Engineer: The target is hydrogenase maturation factor HypA: MHEASIVTELLRIASDECSKNGYTKIDSIKVIVGRATGVMTDALLFAFNVLKEDTLAKEANLIIEEIPVRGVCKDCGKEFESNENYLIFECPSCGSFSVNIISGKELNITEMEVSQ

The starting nanobody, numbered sequentially along its chain, is: QVQLQESGGGLVQAGGSLRLSCTTSGFSIIIVTLSWFRQAPGEEREFVGAIITSDGSTYYADSVKGRFTISRDNAKNTFYLQMNSLKTEDTAVYYCAASPLALDDLSDEDLYDYWGQGTQVTVSS

Structure prediction before any mutation:
Amino acid sequence: MHEASIVTELLRIASDECSKNGYTKIDSIKVIVGRATGVMTDALLFAFNVLKEDTLAKEANLIIEEIPVRGVCKDCGKEFESNENYLIFECPSCGSFSVNIISGKELNITEMEVSQ
Amino acid sequence: QVQLQESGGGLVQAGGSLRLSCTTSGFSIIIVTLSWFRQAPGEEREFVGAIITSDGSTYYADSVKGRFTISRDNAKNTFYLQMNSLKTEDTAVYYCAASPLALDDLSDEDLYDYWGQGTQVTVSS
Repeated sequence: MHEASIVTELLRIASDECSKNGYTKIDSIKVIVGRATGVMTDALLFAFNVLKEDTLAKEANLIIEEIPVRGVCKDCGKEFESNENYLIFECPSCGSFSVNIISGKELNITEMEVSQ
Repeated sequence: QVQLQESGGGLVQAGGSLRLSCTTSGFSIIIVTLSWFRQAPGEEREFVGAIITSDGSTYYADSVKGRFTISRDNAKNTFYLQMNSLKTEDTAVYYCAASPLALDDLSDEDLYDYWGQGTQVTVSS
């Protein structure tokens, strides 16, 4: 459900941008996906390949770049990085669960390739 | 990286109407949940309403139901808050907030990744 809703909006944005610039075909879309979003990239790809069929992106590839989680511990001040998809993080230095996530929540289009 | 921008705030008499806009700048983020929040002086920020972009569903706080309407301009990346039958207690700074996910807890501010800077609405008696 989440991935299908994301792809529906992604395809709308991409189609509007493609048409606005006078093109009729989308060849590729690149997205960045932060691991703190909990989005499953395999599910995102599956939804894209199903939903693209009646759009300007019907022959397009979706390219996903995953962004690791980066956080700062509120108790000890140290930065840490994690490739885990968990929503709850523990500071590896002091064991605190009081952390601030400073990157890894991204979900946006960064590039498109289009043609006539 | 993405910036939301509210506009349309101002001074209005009680019983009047006002429409706020929320627009994105730059190459677009994916927005599945778009919400409006407001904060009156000395109060905590509170949920006003939301739209889920994938199916167009809208949700409203009880205090604004029937008076406020959230909508979206399909040709532009703009969302609206139409405020009718305004009351003095609607006086607040209004913020738009967005998430790329279809949120279950629309009132939890920590679930929104992107926030505008706010626009003042003042309702005089």

Analyst: Every structure and binding effect here is computed, not measured.

Engineer: How does S54->G + P100->E in the binder affect affinity?

Analyst: Predicted affinity stays about the same, so the starting design remains the incumbent. In CDR2, glycine gives up serine's hydrogen bond to target S5. In CDR3, E100 keeps proline's contact with target L107 and hydrogen-bonds to its backbone. Binder L101 gains packing against target T37, but I30 loses target I6, and V32 loses target S5 and I6. Gains and losses may cancel.

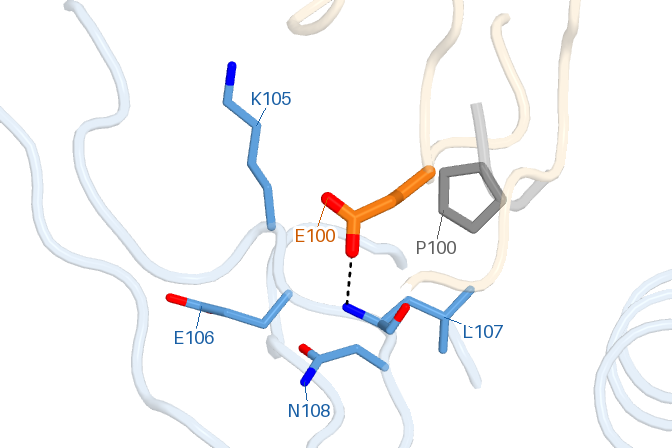
P100->E near target L107, with the old side chain gray, the new one orange and target residues blue. The close-ups each come from a single predicted structure, whose polar contacts are dashed; a bond that most other predictions lack is treated as absent in the text.

Engineer: If we introduce L101->F, should the binder improve?

Analyst: No, expect a decline. This CDR3 leucine only grazes target I6, T37 and V39, and the variant cannot be placed reliably. The ring may be too bulky there.

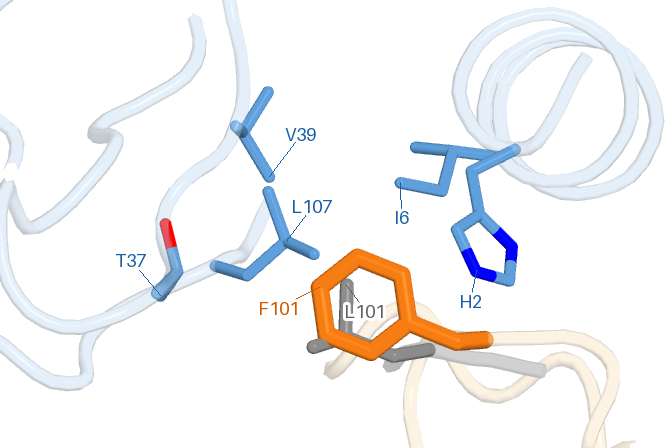
L101->F near target I6, T37 and V39.

Engineer: Does I31->E + T53->K make the binder stickier?

Analyst: No, it is predicted to be far less sticky. I31 in CDR1 and T53 in CDR2 both brush target E9. Glutamate might repel that acid, but the variant has no dependable pose, and neither change can be singled out.

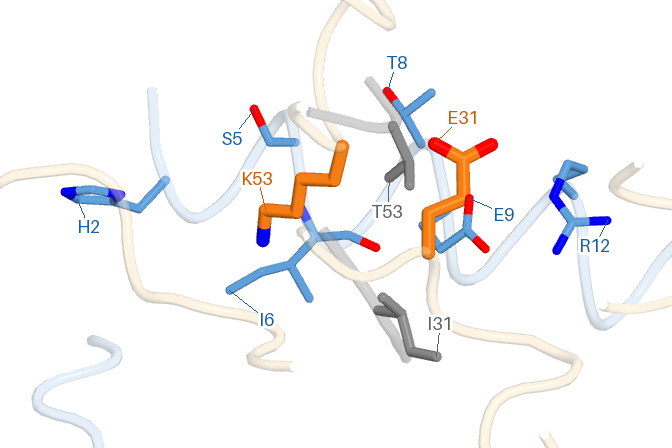
I31->E + T53->K overlaid on the incumbent's pose, near target E9 and R12.

Engineer: Does F27->Y + S54->G undermine what the incumbent does well?

Analyst: Yes, modelled binding weakens. F27 in CDR1 rests against target E17, while S54 hydrogen-bonds to target S5. Glycine cannot keep that side-chain bond, but with the variant's placement uncertain, the cause stays open.

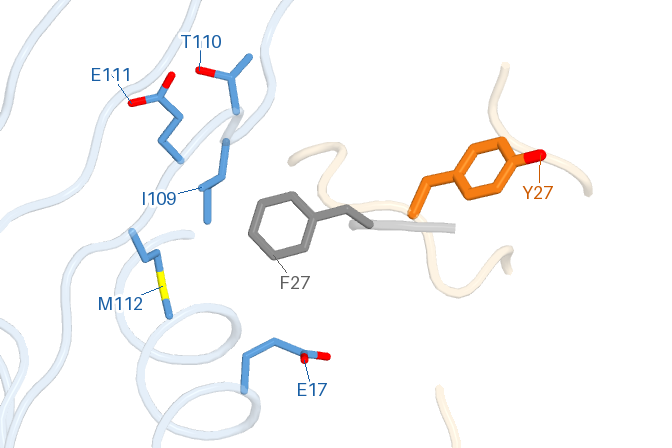
F27->Y near target E17 and I109.

Engineer: Should I expect P100->L to leave binding intact?

Analyst: No, expect it to get much worse. Proline sits against target L107, and leucine yields no convincing pose. Both are hydrophobic, so proline's compactness or its restraint on the loop may matter.

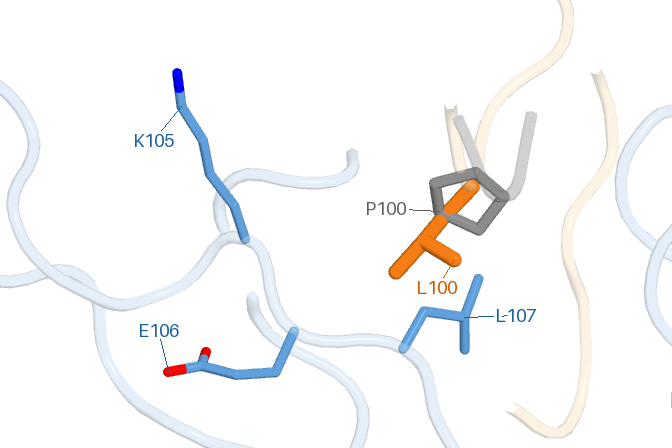
P100->L overlaid on the incumbent's pose, near target K105 and L107.

Engineer: What does S28->R + S54->I do to affinity?

Analyst: It lowers predicted affinity. S28 in CDR1 lightly touches target I13, N108 and I109, and isoleucine removes the hydroxyl that S54 offers target S5. The new contacts are uncertain, and either change could be responsible.

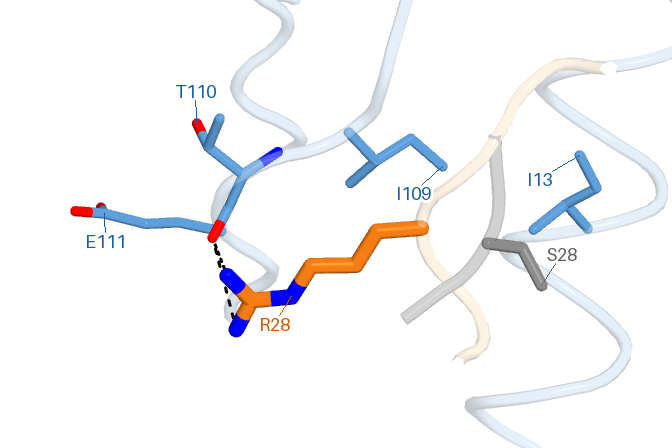
S28->R near target I13 and I109.

Engineer: Would T53->R alone improve the binder?

Analyst: No, expect a steep decline. Threonine lies at the edge of target E9, so a positive charge looks attractive, yet no reliable pose emerges. Together with the earlier lysine variant, this suggests that long, basic side chains fit poorly here.

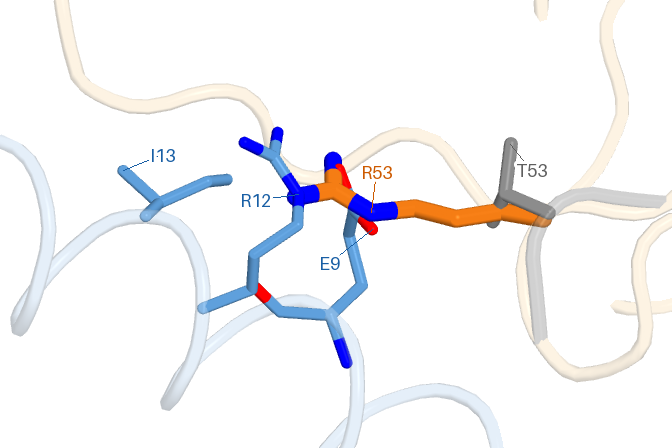
T53->R overlaid on the incumbent's pose, near target E9, R12 and I13.

Engineer: Is the binder stickier with I31->L + A102->E?

Analyst: Yes, it is predicted to be stickier, and this becomes the incumbent. L31 grazes target E9 just as isoleucine does. In CDR3, alanine hardly reaches target H2, whereas the longer glutamate hydrogen-bonds to target S5. That bond is a plausible reason, though the changes come together.

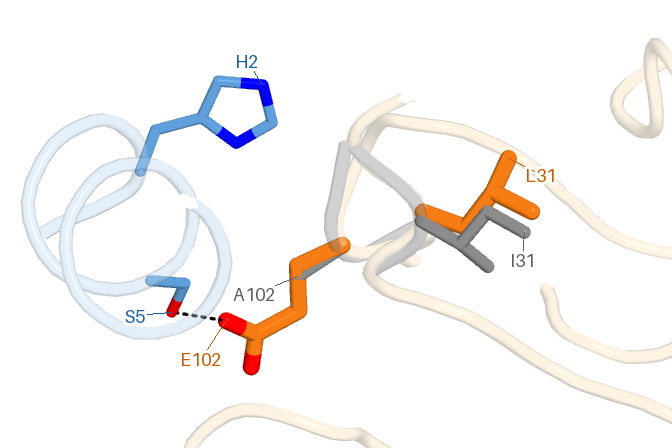
A102->E + I31->L, with target H2 and S5.

Engineer: Does S28->W undermine the incumbent's strengths?

Analyst: No, it builds on them, improving predicted binding, and is carried forward. In the incumbent, serine packs against target I109 and shares a backbone hydrogen bond with it. Tryptophan keeps both and spreads over the target's helix residues I13 and E17 and strand residues T110, E111 and M112. Its broad ring seems suited to bridging helix and strand.

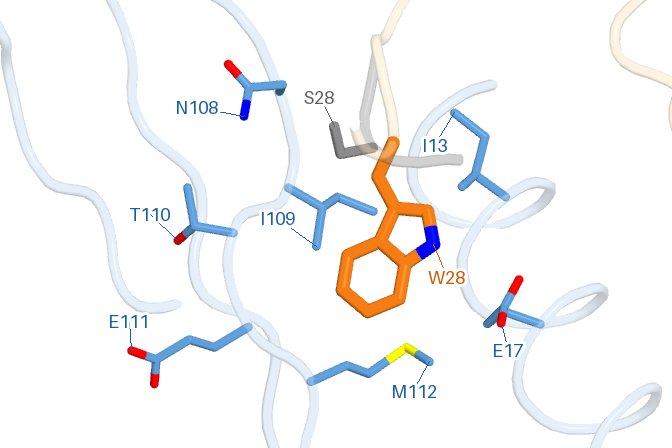
S28->W near target I13, E17, I109 and M112.

Engineer: Would W28->R + E102->T leave binding intact or alter it?

Analyst: Alter it for the worse, by prediction, so the incumbent stays. R28 keeps the contacts with target I109, forms a salt bridge with target E17 and hydrogen-bonds to target T110's backbone, but loses the ring's broad packing. T102 bonds to target H2 but not S5. Binder L101 gains packing against target H2, while I29 loses target N108. The new polar contacts apparently cannot repay the combined losses.

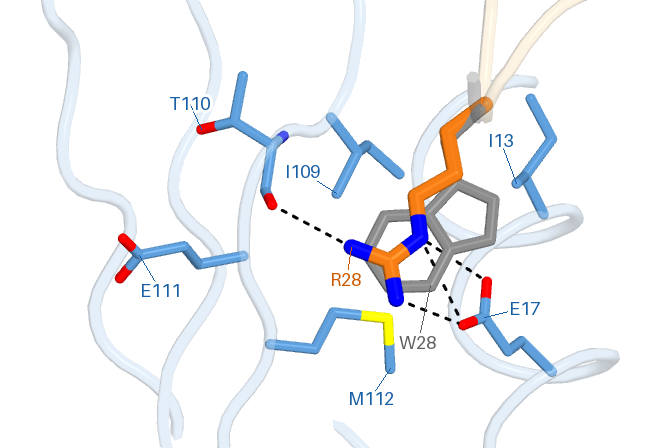
W28->R near target E17, I109 and T110.

Engineer: How does I30->R + P100->M affect affinity?

Analyst: Predicted affinity falls sharply. I30 in CDR1 nestles among target I6, E9, L10, L107 and N108, with a backbone hydrogen bond to L107, which binder P100 also touches. The variant has no trustworthy pose. Burying a charge in that largely hydrophobic patch could be costly, as could replacing proline with a long, flexible residue.

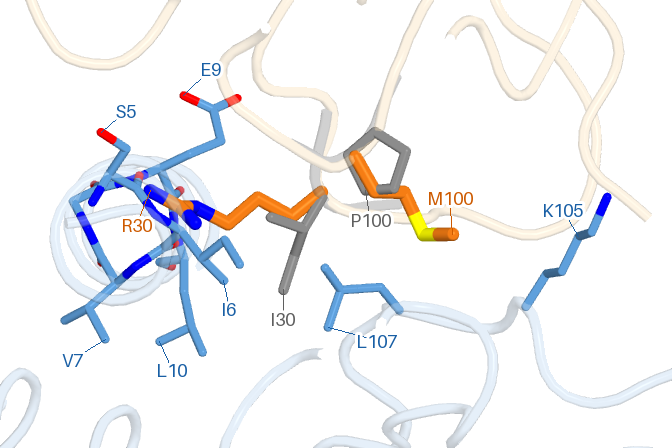
I30->R + P100->M overlaid on the incumbent's pose, near target I6, L10 and L107.

Engineer: Should we expect improvement from I29->V + Y114->L?

Analyst: Yes, improvement is expected, and both changes join the incumbent. In CDR1, I29 packs against target N108, while the smaller valine only skims target I13, L107 and N108. In CDR3, Y114 grazes target K105, and leucine makes no lasting contact. These contacts do not explain the gain.

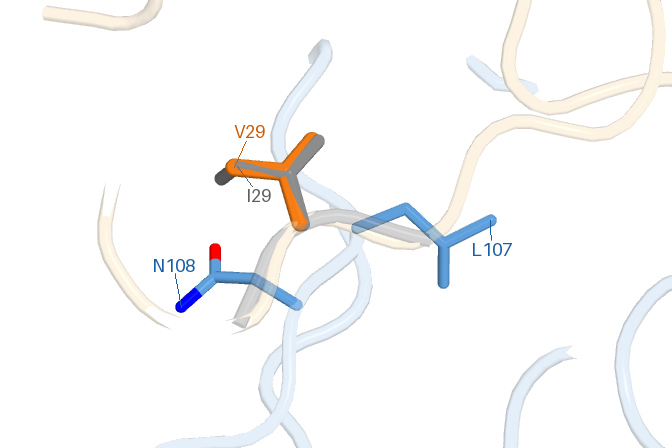
I29->V near target L107 and N108.

Engineer: Does F27->Y + P100->V make it stickier?

Analyst: No, it is modelled as about equally sticky, so neither is kept. F27 now only brushes target N108 and I109, whereas tyrosine hydrogen-bonds to target E17. Compact valine keeps the packing against target L107 and adds T37. However, binder D113 loses its salt bridge to target K105, perhaps offsetting those gains.

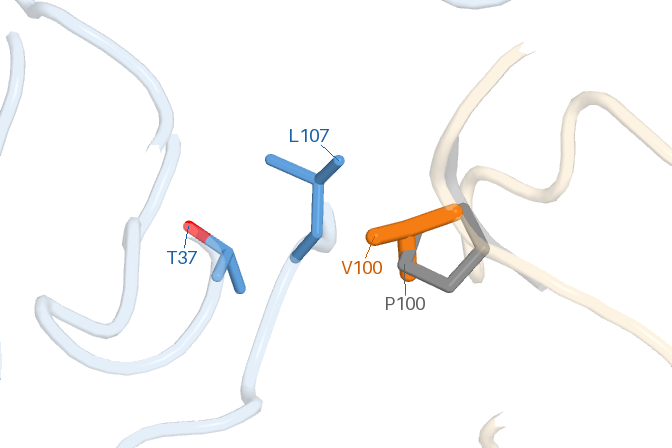
P100->V near target T37 and L107.

Engineer: Does W28->Y undercut the incumbent?

Analyst: Yes, computed binding is weaker. Tyrosine retains packing against target I13, E17 and I109, and the hydrogen bonds to E17 and I109, but loses T110, E111 and M112. The smaller ring probably covers too little of the strand.

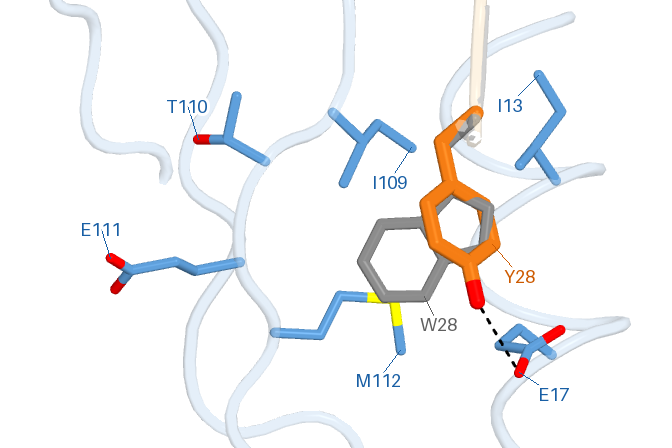
W28->Y near target I13, E17 and I109 through M112.

Engineer: Should binding stay intact with L31->H?

Analyst: No, expect a large drop. Both residues merely graze target E9, so the local contacts offer no explanation. Binder D113 loses its salt bridge to target K105, but the F27->Y + P100->V variant loses that too and keeps pace.

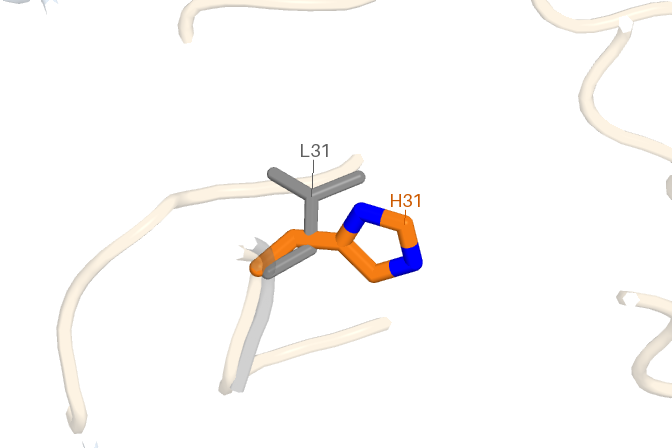
L31->H, with no target residue close enough to draw.

Engineer: Which design is best overall?

Analyst: The one carrying S28->W + I29->V + I31->L + A102->E + Y114->L, predicted to bind far better than the start, with a confidently modelled interface: QVQLQESGGGLVQAGGSLRLSCTTSGFWVILVTLSWFRQAPGEEREFVGAIITSDGSTYYADSVKGRFTISRDNAKNTFYLQMNSLKTEDTAVYYCAASPLELDDLSDEDLYDLWGQGTQVTVSS

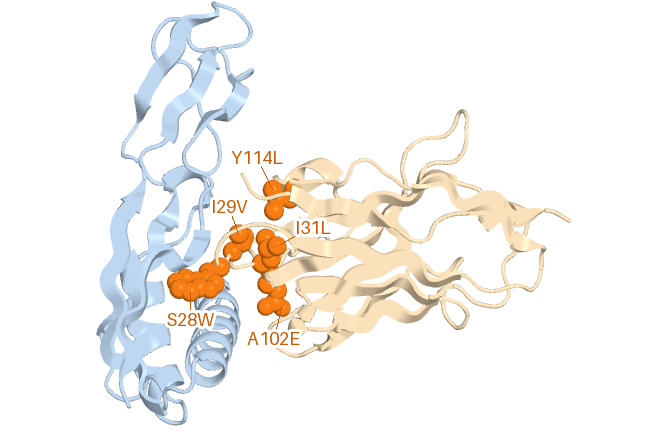
The final complex, with the target pale blue, the binder pale orange and side chains that differ from the start as orange spheres.

Engineer: What does this target want from a binder?

Analyst: The predictions favor a CDR1 that pairs its backbone with the target strand at L107 and I109 and packs between strand and helix. That means a broad aromatic at binder position 28, with tryptophan ahead of tyrosine and serine, and hydrophobic side chains at 30 and 32. Compact proline at 100, or possibly valine, covers target L107.

Polar contacts surround this core. Binder T53 and framework R72 engage target E9, E102 bonds to target H2 and S5, and D113 pairs with target K105. Small binder S54 rests against target S5 and T8.

The predictions disfavor arginine at binder position 53, histidine at 31, leucine at 100 and phenylalanine at 101. Charges at 30 and 31 are suspect too, though they appear only in paired changes.